Engineer: The target is the 3'-5' exonuclease from Corynebacterium, possibly one domain of it.
Target: MDIETTGLDPHSDRIIEIAATRIVNGRVTESFHTLVNPAVRLSPFITDLTGLSDGLLATAPRFEEITDELTAFLHLDGSIPGDTTPAENLSPAQDSATDTLVGHNVQFDYAFLQSELIRAALATDQAYRPYTPRLLCTAEAARALIPREKVGRYRLDRLAELLNTAHKPRHRAQADVAATMDLVVELSKLPIEV
Starting nanobody: QVQLQESGGGLVQAGGSLRLSCAASGNTSGIFLVGWYRQAPGKEREFVASILFEINTNYADSVKGRFTISRDNAKNTVYLQMNSLKPEDTAVYYCAVLDFGGPGNTRVDDYWGQGTQVTVSS

Backbone model:
């Protein structure tokens, strides 16, 4: 998963782009992508960084308008696309798979998703359903595999260059998800030593 | 906290086969990368094979087509099937893992087993 935002603070800033890809048994089974109308103006810095404009985002849905599709994609309603097992028939003895949210500095994306889901639940007078995935941060995986002196900072663009990923990040959510997916595969080829 | 135990090593003739096992115990739900490494006497430890989750496998060139890594999630065990063994495969074989934390924790740590001896006679 990757997001673009109006800034760095999940409490005062808003999501403007979401991209995520679901992988099951090494295969892409679903993709999710949307622009989001933040209902605030972008700074010139964010406009220059992402190439997104106030005019473009004004035509995009608000976050509360995409929550049903997003929660279905995240499997928060208990449905699992492609799984024929009814949710009400799952036995306590069955070991059900827990989704892992994978991303570069994924705590950032997670904090924004929580803030937006809580805000949307309040705005629509609906009960908030907690989103508590396991998190695999590709920056932390890179720290475990690559000495700091080789990379300096564990930024997605630096790691994509160092490992020569097929997709390059460009501060747009779909491109950055593709680069992050390549990064996970390239990191797995590195030795677990030192 | 993850503990690893290798087994299945031993003495075998050249051209023979062995299957190594790496059993994981403790908090194993965050294990996402598992690797096999070997160290021959007087040599540095070298990569043999790895598996990312249950899907992406990688092999050292010296073992491609002879060795196969696989995972059994029900037993929390990773296997290395070693076929067409050569005297050059003689080493101590180690398993190692990368593990990520629980919900809201992104720290990644590595864990190593104690190793198992494989000896291939000519």
């Amino acid at each position: 998963m990757d997001i673009e935002t109006t800034g760095l603070d999940p409490h005062s800033d808003r999501i403007i782009e979401i991209a995520a890809t679901r992988i099951v048994n090494g295969r892409v089974t679903e993709s999710f992508h949307t622009l989001v109308n933040p209902a605030v103006r972008l700074s010139p810095f964010i406009t220059d960084l992402t190439g997104l404009s106030d005019g473009l985002l004004a035509t995009a849905p608000r976050f509360e308008e995409i929550t049903d599709e997003l929660t279905a994609f995240l499997h928060l309603d208990g449905s699992i696309p492609g799984d024929t097992t009814p949710a009400e028939n799952l036995s306590p003895a069955q070991d059900s798979a827990t989704d892992t949210l994978v991303g570069h500095n994924v705590q950032f994306d997670y904090a924004f998703l929580q803030s937006e889901l809580i805000r949307a639940a309040l705005a629509t007078d609906q009960a908030y359903r907690p989103y508590t995935p396991r998190l695999l941060c590709t920056a932390e995986a890179a720290r475990a595999l690559i000495p700091r002196e080789k990379v300096g900072r564990y930024r997605l663009d630096r790691l994509a260059e160092l490992l020569n990923t097929a997709h390059k990040p460009r501060h747009r959510a779909q491109a950055d998800v593709a680069a992050t997916m390549d990064l996970v595969v390239e990191l797995s080829k590195l030795p677990i030593e030192v | 906290q993850v503990q690893l135990q290798e087994s299945g090593g031993g003495l075998v003739q050249a051209g023979g086969s062995l299957r190594l096992s790496c059993a994981a115990s403790g908090n194993t739900s965050g294990i996402f990368l598992v690797g096999w490494y070997r160290q021959a006497p007087g040599k540095e430890r070298e990569f043999v094979a790895s598996i990312l989750f249950e899907i992406n496998t990688n092999y050292a060139d010296s073992v491609k087509g002879r060795f196969t890594i696989s995972r059994d999630n029900a037993k929390n065990t990773v296997y290395l099937q070693m076929n067409s063994l050569k005297p050059e495969d003689t080493a101590v074989y180690y398993c190692a893992v990368l593990d990520f934390g629980g919900p809201g924790n992104t720290r990644v740590d590595d864990y190593w087993g104690q190793g198992t001896q494989v000896t291939v006679s000519s």
Every structure and every outcome here comes from computed interface predictions, not from measured affinities. The first mutation is F100→W, in CDR3. I'm tempted to drop it from the panel. Would that mean missing a better binder?

Analyst: No, drop it; predicted binding declines sharply. In the baseline, F100 packs against the target's T100, R134, L135 and L136. For W100 the model settles on no reliable placement, so its new contacts are unknown. Both side chains are aromatic, so the likelier problem is tryptophan's extra bulk.

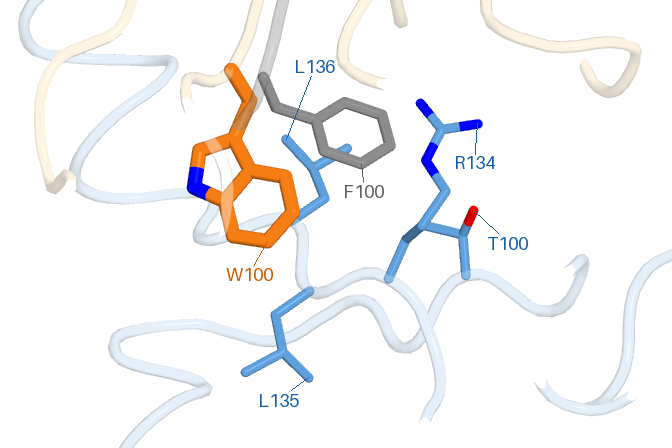
Close-up of F100→W with the target's T100, R134, L135 and L136; the old side chain is gray, the new one orange and the target's residues blue. The close-ups each come from a single predicted structure, whose polar contacts are dashed; the description keeps to bonds found in a majority of the models.

Engineer: Next is a double mutant, L52→K/F100→I, pairing a CDR2 change with one in CDR3. Does it undermine what the baseline already does well against the target?

Analyst: Yes, it undermines it, and by a large margin in the predictions. L52 packs on the target's V184 and S188, while F100 covers T100, R134, L135 and L136. Neither replacement gets a trustworthy placement. Lysine puts a charge where an apolar side chain sat, and isoleucine gives up the aromatic ring. Either could hurt, but the pair can't tell us which does.

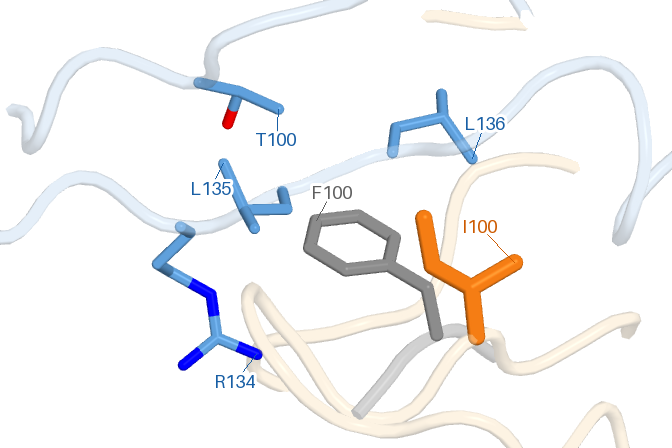
Close-up of F100→I, laid onto the earlier design's pose, with the target's T100, R134, L135 and L136.

Engineer: Then F100→R, alone on the same baseline. Is it deleterious to binding of the target?

Analyst: Yes, deleterious, and the predicted loss is large. The phenylalanine's packing on T100, R134, L135 and L136 has no dependable substitute in the model. A plausible reason is charge: arginine brings a positive group to a largely apolar patch that already holds the target's own positive R134.

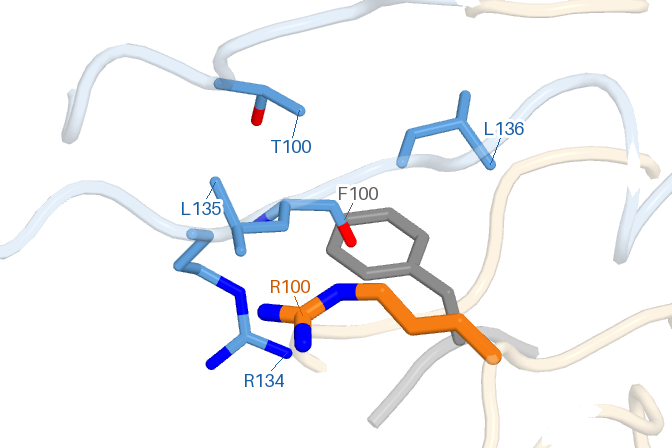
Close-up of F100→R, laid onto the earlier design's pose, with the target's T100, R134, L135 and L136.

Engineer: Moving to CDR2, is the N56→R mutant a stronger binder?

Analyst: Yes, it is predicted to be stronger, so N56→R joins the baseline. N56 makes only slight contact with the target's V185, whereas R56 packs against it. The longer side chain probably covers more of that valine than asparagine can.

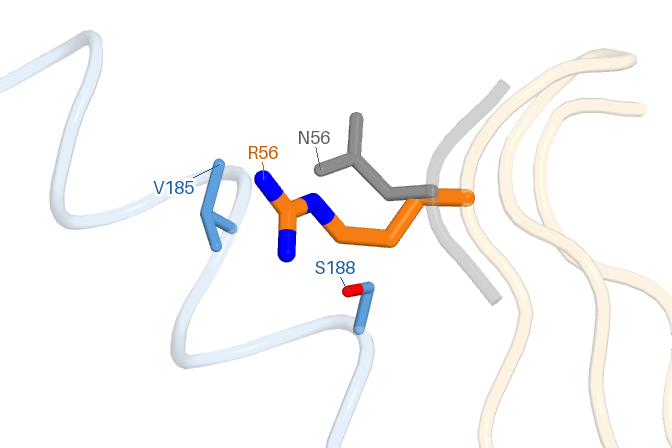
Close-up of N56→R with the target's V185 and S188.

Engineer: With R56 in place, the next mutant is S29→G/D109→T, one change in CDR1 and one in CDR3. Does it make this binder a better binder?

Analyst: Yes, it does, by prediction, and both mutations are carried forward. The contacts don't explain why. S29 hydrogen-bonds to the target's R134, and G29 merely grazes that residue. Position 109 has no lasting target contact before or after. Elsewhere, the binder's R45 loses its packing on V194. The gain belongs to the pair, with no way to divide it.

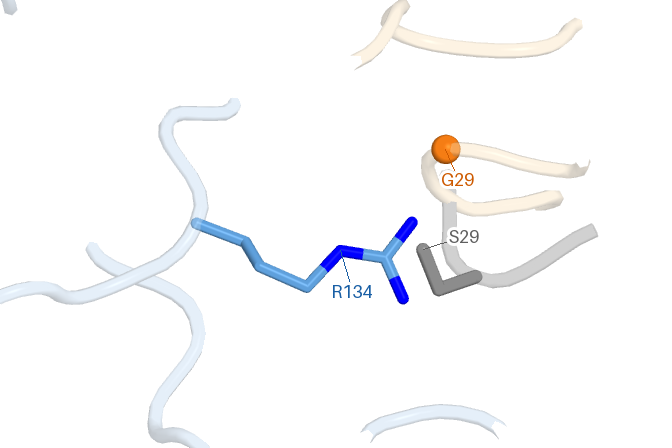
Close-up of S29→G, with the old binder laid onto the new pose, and the target's R134.

Engineer: Now a triple mutant: F53→Y/E54→L in CDR2 and A96→S in CDR3. I'm tempted to drop it from the panel. Would that mean missing a better binder?

Analyst: No, drop it; predicted binding falls a long way. F53 packs on the target's L136, but Y53 has only light contact with L136 and T100. L54 brushes N25 and G26, where E54 has no steady contact, and S96 still packs on I192 as A96 does. The binder's N58 gains a hydrogen bond to the backbone of S188, while I55 loses its packing on N25. Tyrosine's added polarity may suit L136 poorly, though three mutations arrive together and none can be singled out.

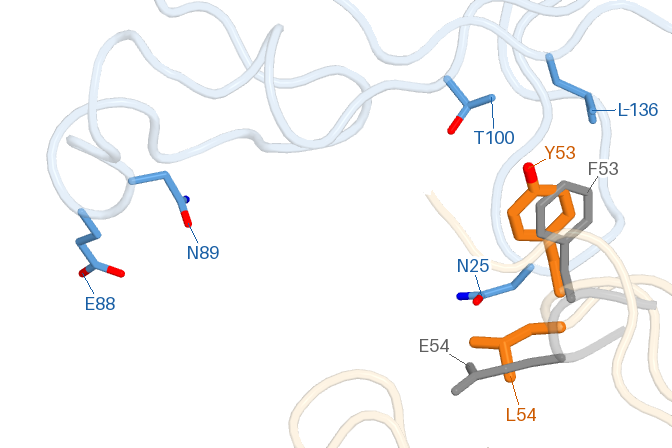
Close-up of F53→Y and E54→L with the target's N25, E88, N89, T100 and L136.

Engineer: Back in CDR3, there's R107→E. Does it undermine what the baseline already does well against the target?

Analyst: Yes, it undermines it; the mutant is predicted to bind worse. The contact itself hardly changes, since R107 and E107 both lie lightly against the target's E140. What changes is the charge. Arginine is opposite in charge to E140, and glutamate matches it, so repulsion is a reasonable inference.

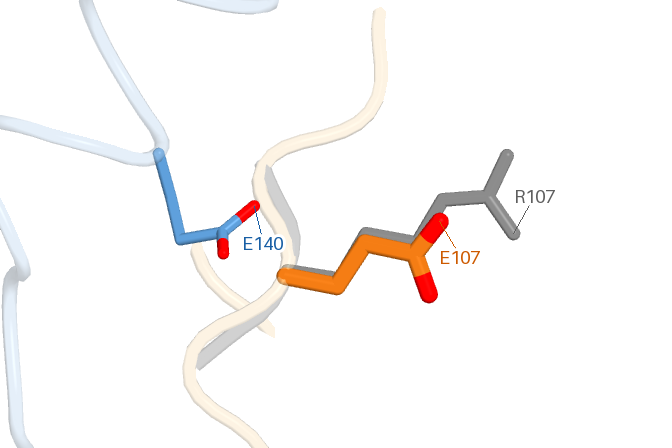
Close-up of R107→E with the target's E140.

Engineer: In CDR1, is F32→N deleterious to binding of the target?

Analyst: Yes, deleterious, with a large predicted drop. F32 packs on the target's L136 and A141, both apolar. N32 has no placement the model can stand behind. Asparagine is smaller and polar, which probably makes it a poor match for those two neighbors.

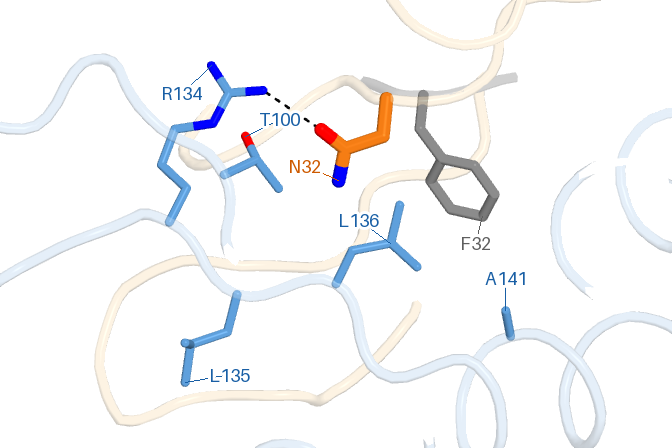
Close-up of F32→N with the target's T100, R134, L135, L136 and A141.

Engineer: Position 100 again, this time F100→D. Given the target's R134 nearby, is this mutant a stronger binder?

Analyst: No, it's a weaker binder in the predictions. D100 does form a salt bridge with R134 and packs against it. But the phenylalanine's packing on T100, L135 and L136 disappears, and the binder's F32 loses A141. The inference is that one charge pair doesn't repay the lost apolar contact.

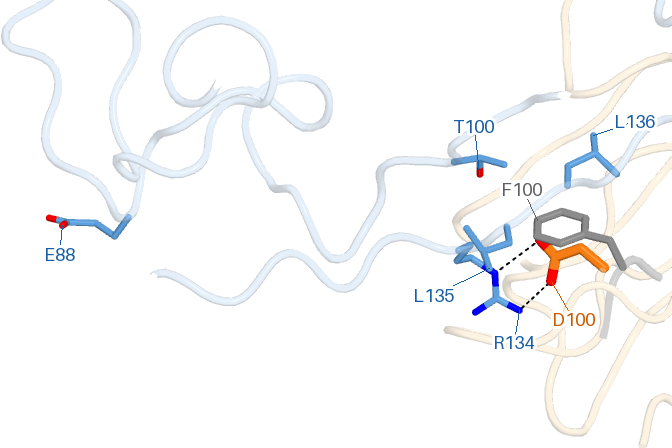
Close-up of F100→D with the target's E88, T100, R134, L135 and L136.

Engineer: Another triple mutant: F32→I in CDR1, F53→Y in CDR2 and V97→K in CDR3. Does it make this binder a better binder?

Analyst: No, a much worse one, as modelled. F32 packs on L136 and A141, F53 also packs on L136, and V97 lightly meets I192. None of the three replacements has a dependable placement. Isoleucine lacks the aromatic ring, tyrosine adds polarity and lysine adds charge, all beside apolar target residues. The blame can't be assigned to any one of them.

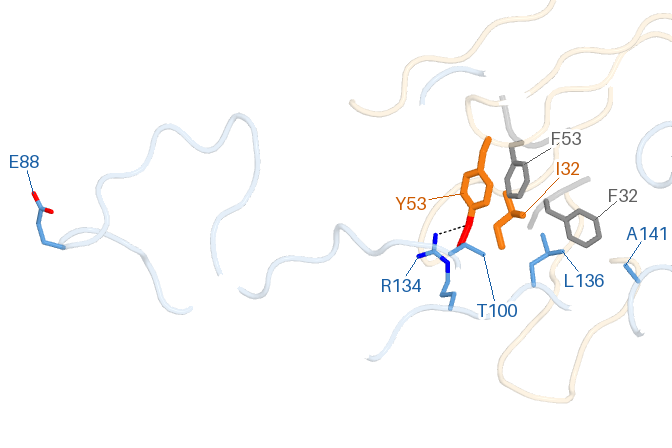
Close-up of F32→I and F53→Y with the target's E88, T100, R134, L136 and A141.

Engineer: What about L33→P, also in CDR1? I'm tempted to drop it from the panel. Would that mean missing a better binder?

Analyst: No, drop it; the predicted decline is large. L33 packs on the target's S188 and I192, and the model offers no credible position for P33. Proline's side chain is more compact than leucine's, so it may not fill the same space.

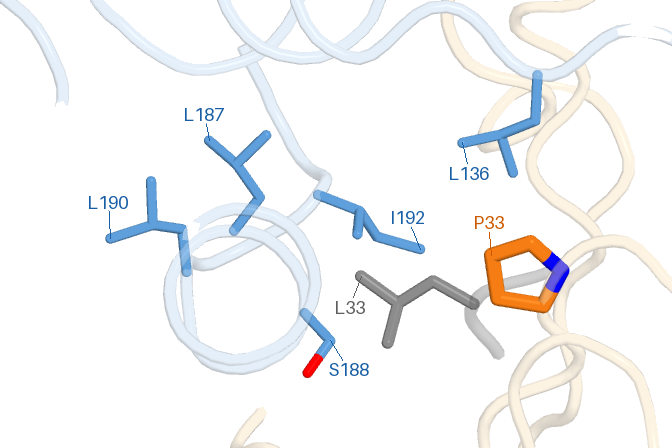
Close-up of L33→P with the target's L136, L187, S188, L190 and I192.

Engineer: In CDR2, S50→F swaps a small side chain for a large aromatic one. Does it undermine what the baseline already does well against the target?

Analyst: Yes, it undermines it, with a steep predicted loss. In the current baseline S50 has only a slight contact with the target's S188, and F50 can't be placed with any assurance. Size is the likely trouble: phenylalanine needs far more room than serine does.

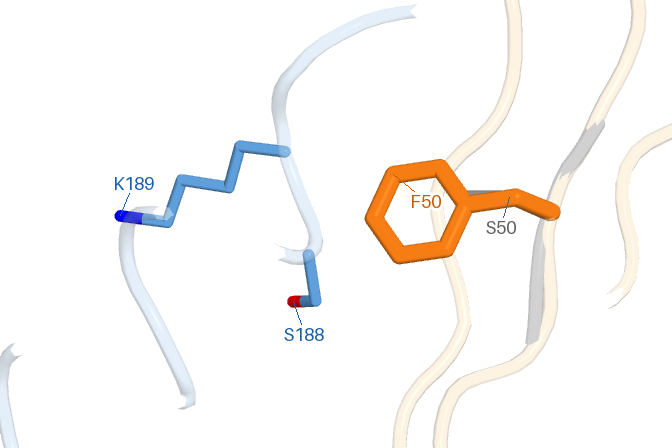
Close-up of S50→F, laid onto the earlier design's pose, with the target's S188 and K189.

Engineer: The next mutant is E54→N/D99→N/D110→K, with one mutation in CDR2 and two in CDR3. Is it deleterious to binding of the target?

Analyst: No; it is advantageous by prediction, and all three mutations enter the baseline. K110 keeps D110's packing on the target's I192 and adds a hydrogen bond to the backbone of E193. Positions 54 and 99 have no steady target contact before or after. The binder's R45 now packs on V194, and W112 packs on E193. A positive side chain near the acidic E193 plausibly helps, but the three mutations were never separated.

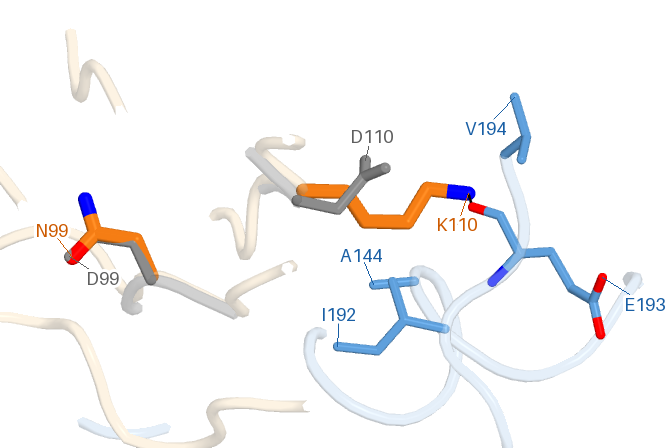
Close-up of D110→K and D99→N with the target's A144, I192, E193 and V194.

Engineer: On that new baseline, is the L52→T/N105→F mutant a stronger binder?

Analyst: No, it's predicted to be a far weaker binder. L52 packs on V184 and S188, and N105 has a marginal contact with the target's Q107. Neither T52 nor F105 is placed convincingly. Threonine is smaller and more polar than leucine, which could cost packing on V184, but N105→F may contribute just as well.

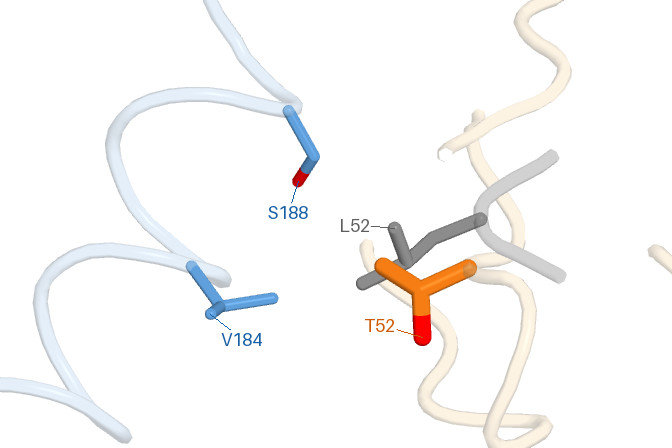
Close-up of L52→T with the target's V184 and S188.

Engineer: Two methionines next, G101→M/P103→M in CDR3. Does this make the binder a better binder?

Analyst: No, it's no different to speak of; the prediction is roughly level, so the baseline stays as it is. G101 sits lightly against the target's R134 and L135, and M101 has no steady contact. P103 grazes P133, and M103 grazes both P133 and R134. Marginal contacts are traded for marginal contacts, which fits a flat result.

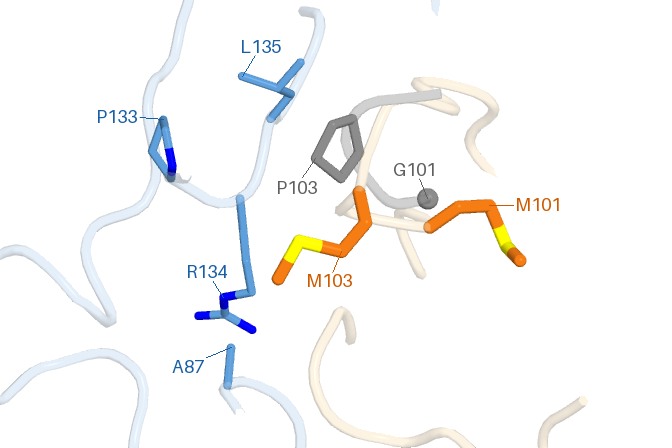
Close-up of P103→M and G101→M with the target's A87, P133, R134 and L135.

Engineer: Last, F32→V. I'm tempted to drop it from the panel. Would that mean missing a better binder?

Analyst: No, drop it; predicted binding is far worse. V32 still packs on L136 but loses A141, probably because valine is smaller. The binder's F100 shifts too: it gains packing on A141 and a backbone hydrogen bond to R134, but gives up its packing on T100, R134 and L135. P103 picks up T132. Those gains evidently don't make up the difference.

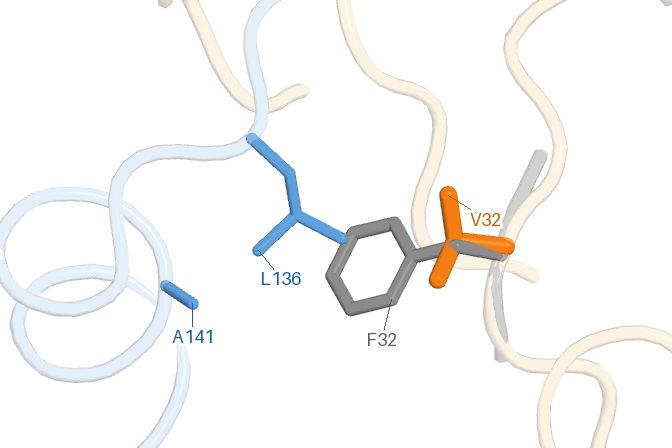
Close-up of F32→V with the target's L136 and A141.

Engineer: So which design finishes as the best?

Analyst: The baseline carrying N56→R, S29→G/D109→T and E54→N/D99→N/D110→K. It is predicted to be far better than the starting nanobody.
Final nanobody: QVQLQESGGGLVQAGGSLRLSCAASGNTGGIFLVGWYRQAPGKEREFVASILFNIRTNYADSVKGRFTISRDNAKNTVYLQMNSLKPEDTAVYYCAVLNFGGPGNTRVTKYWGQGTQVTVSS

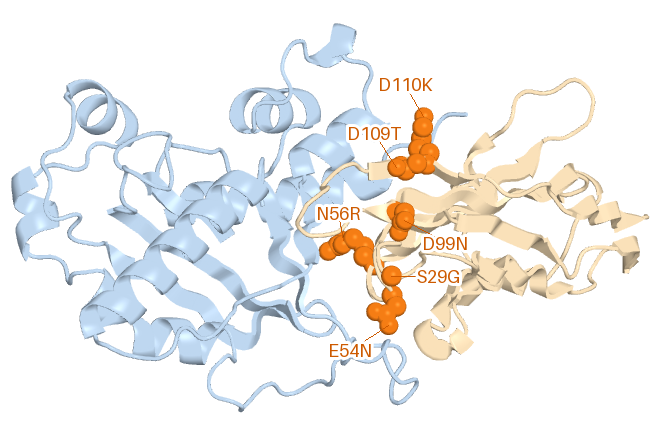
The whole final complex, with the target pale blue, the binder pale orange and the side chains that differ from the start as orange spheres.

Engineer: What does this target want from a binder?

Analyst: The predictions favor an apolar core with positive charge at its edges. F100 is the best-tested position: tryptophan, arginine and aspartate each lose alone, and isoleucine loses alongside L52→K. Keep phenylalanine there, over T100, R134, L135 and L136. Keep it at 32 too, against L136 and A141, since asparagine and valine both fail alone.

L33 should stay leucine, facing S188 and I192, and position 50 should stay small. L52 and F53 also look worth keeping, more tentatively, because their replacements were only tried in combination.

Around that core, arginine at 56 is favored for packing on V185, and R107 is better left positive near E140. Lysine at 110, reaching E193, is promising but unproven on its own. S29→G/D109→T is favored only as a pair, for reasons the contacts don't show. Positions 101 and 103 seem tolerant, at least when both become methionine.

What to avoid is polar, charged or undersized side chains in the core, extra bulk at 50 or 100, and negative charge facing E140. A new salt bridge is a poor trade for F100's packing.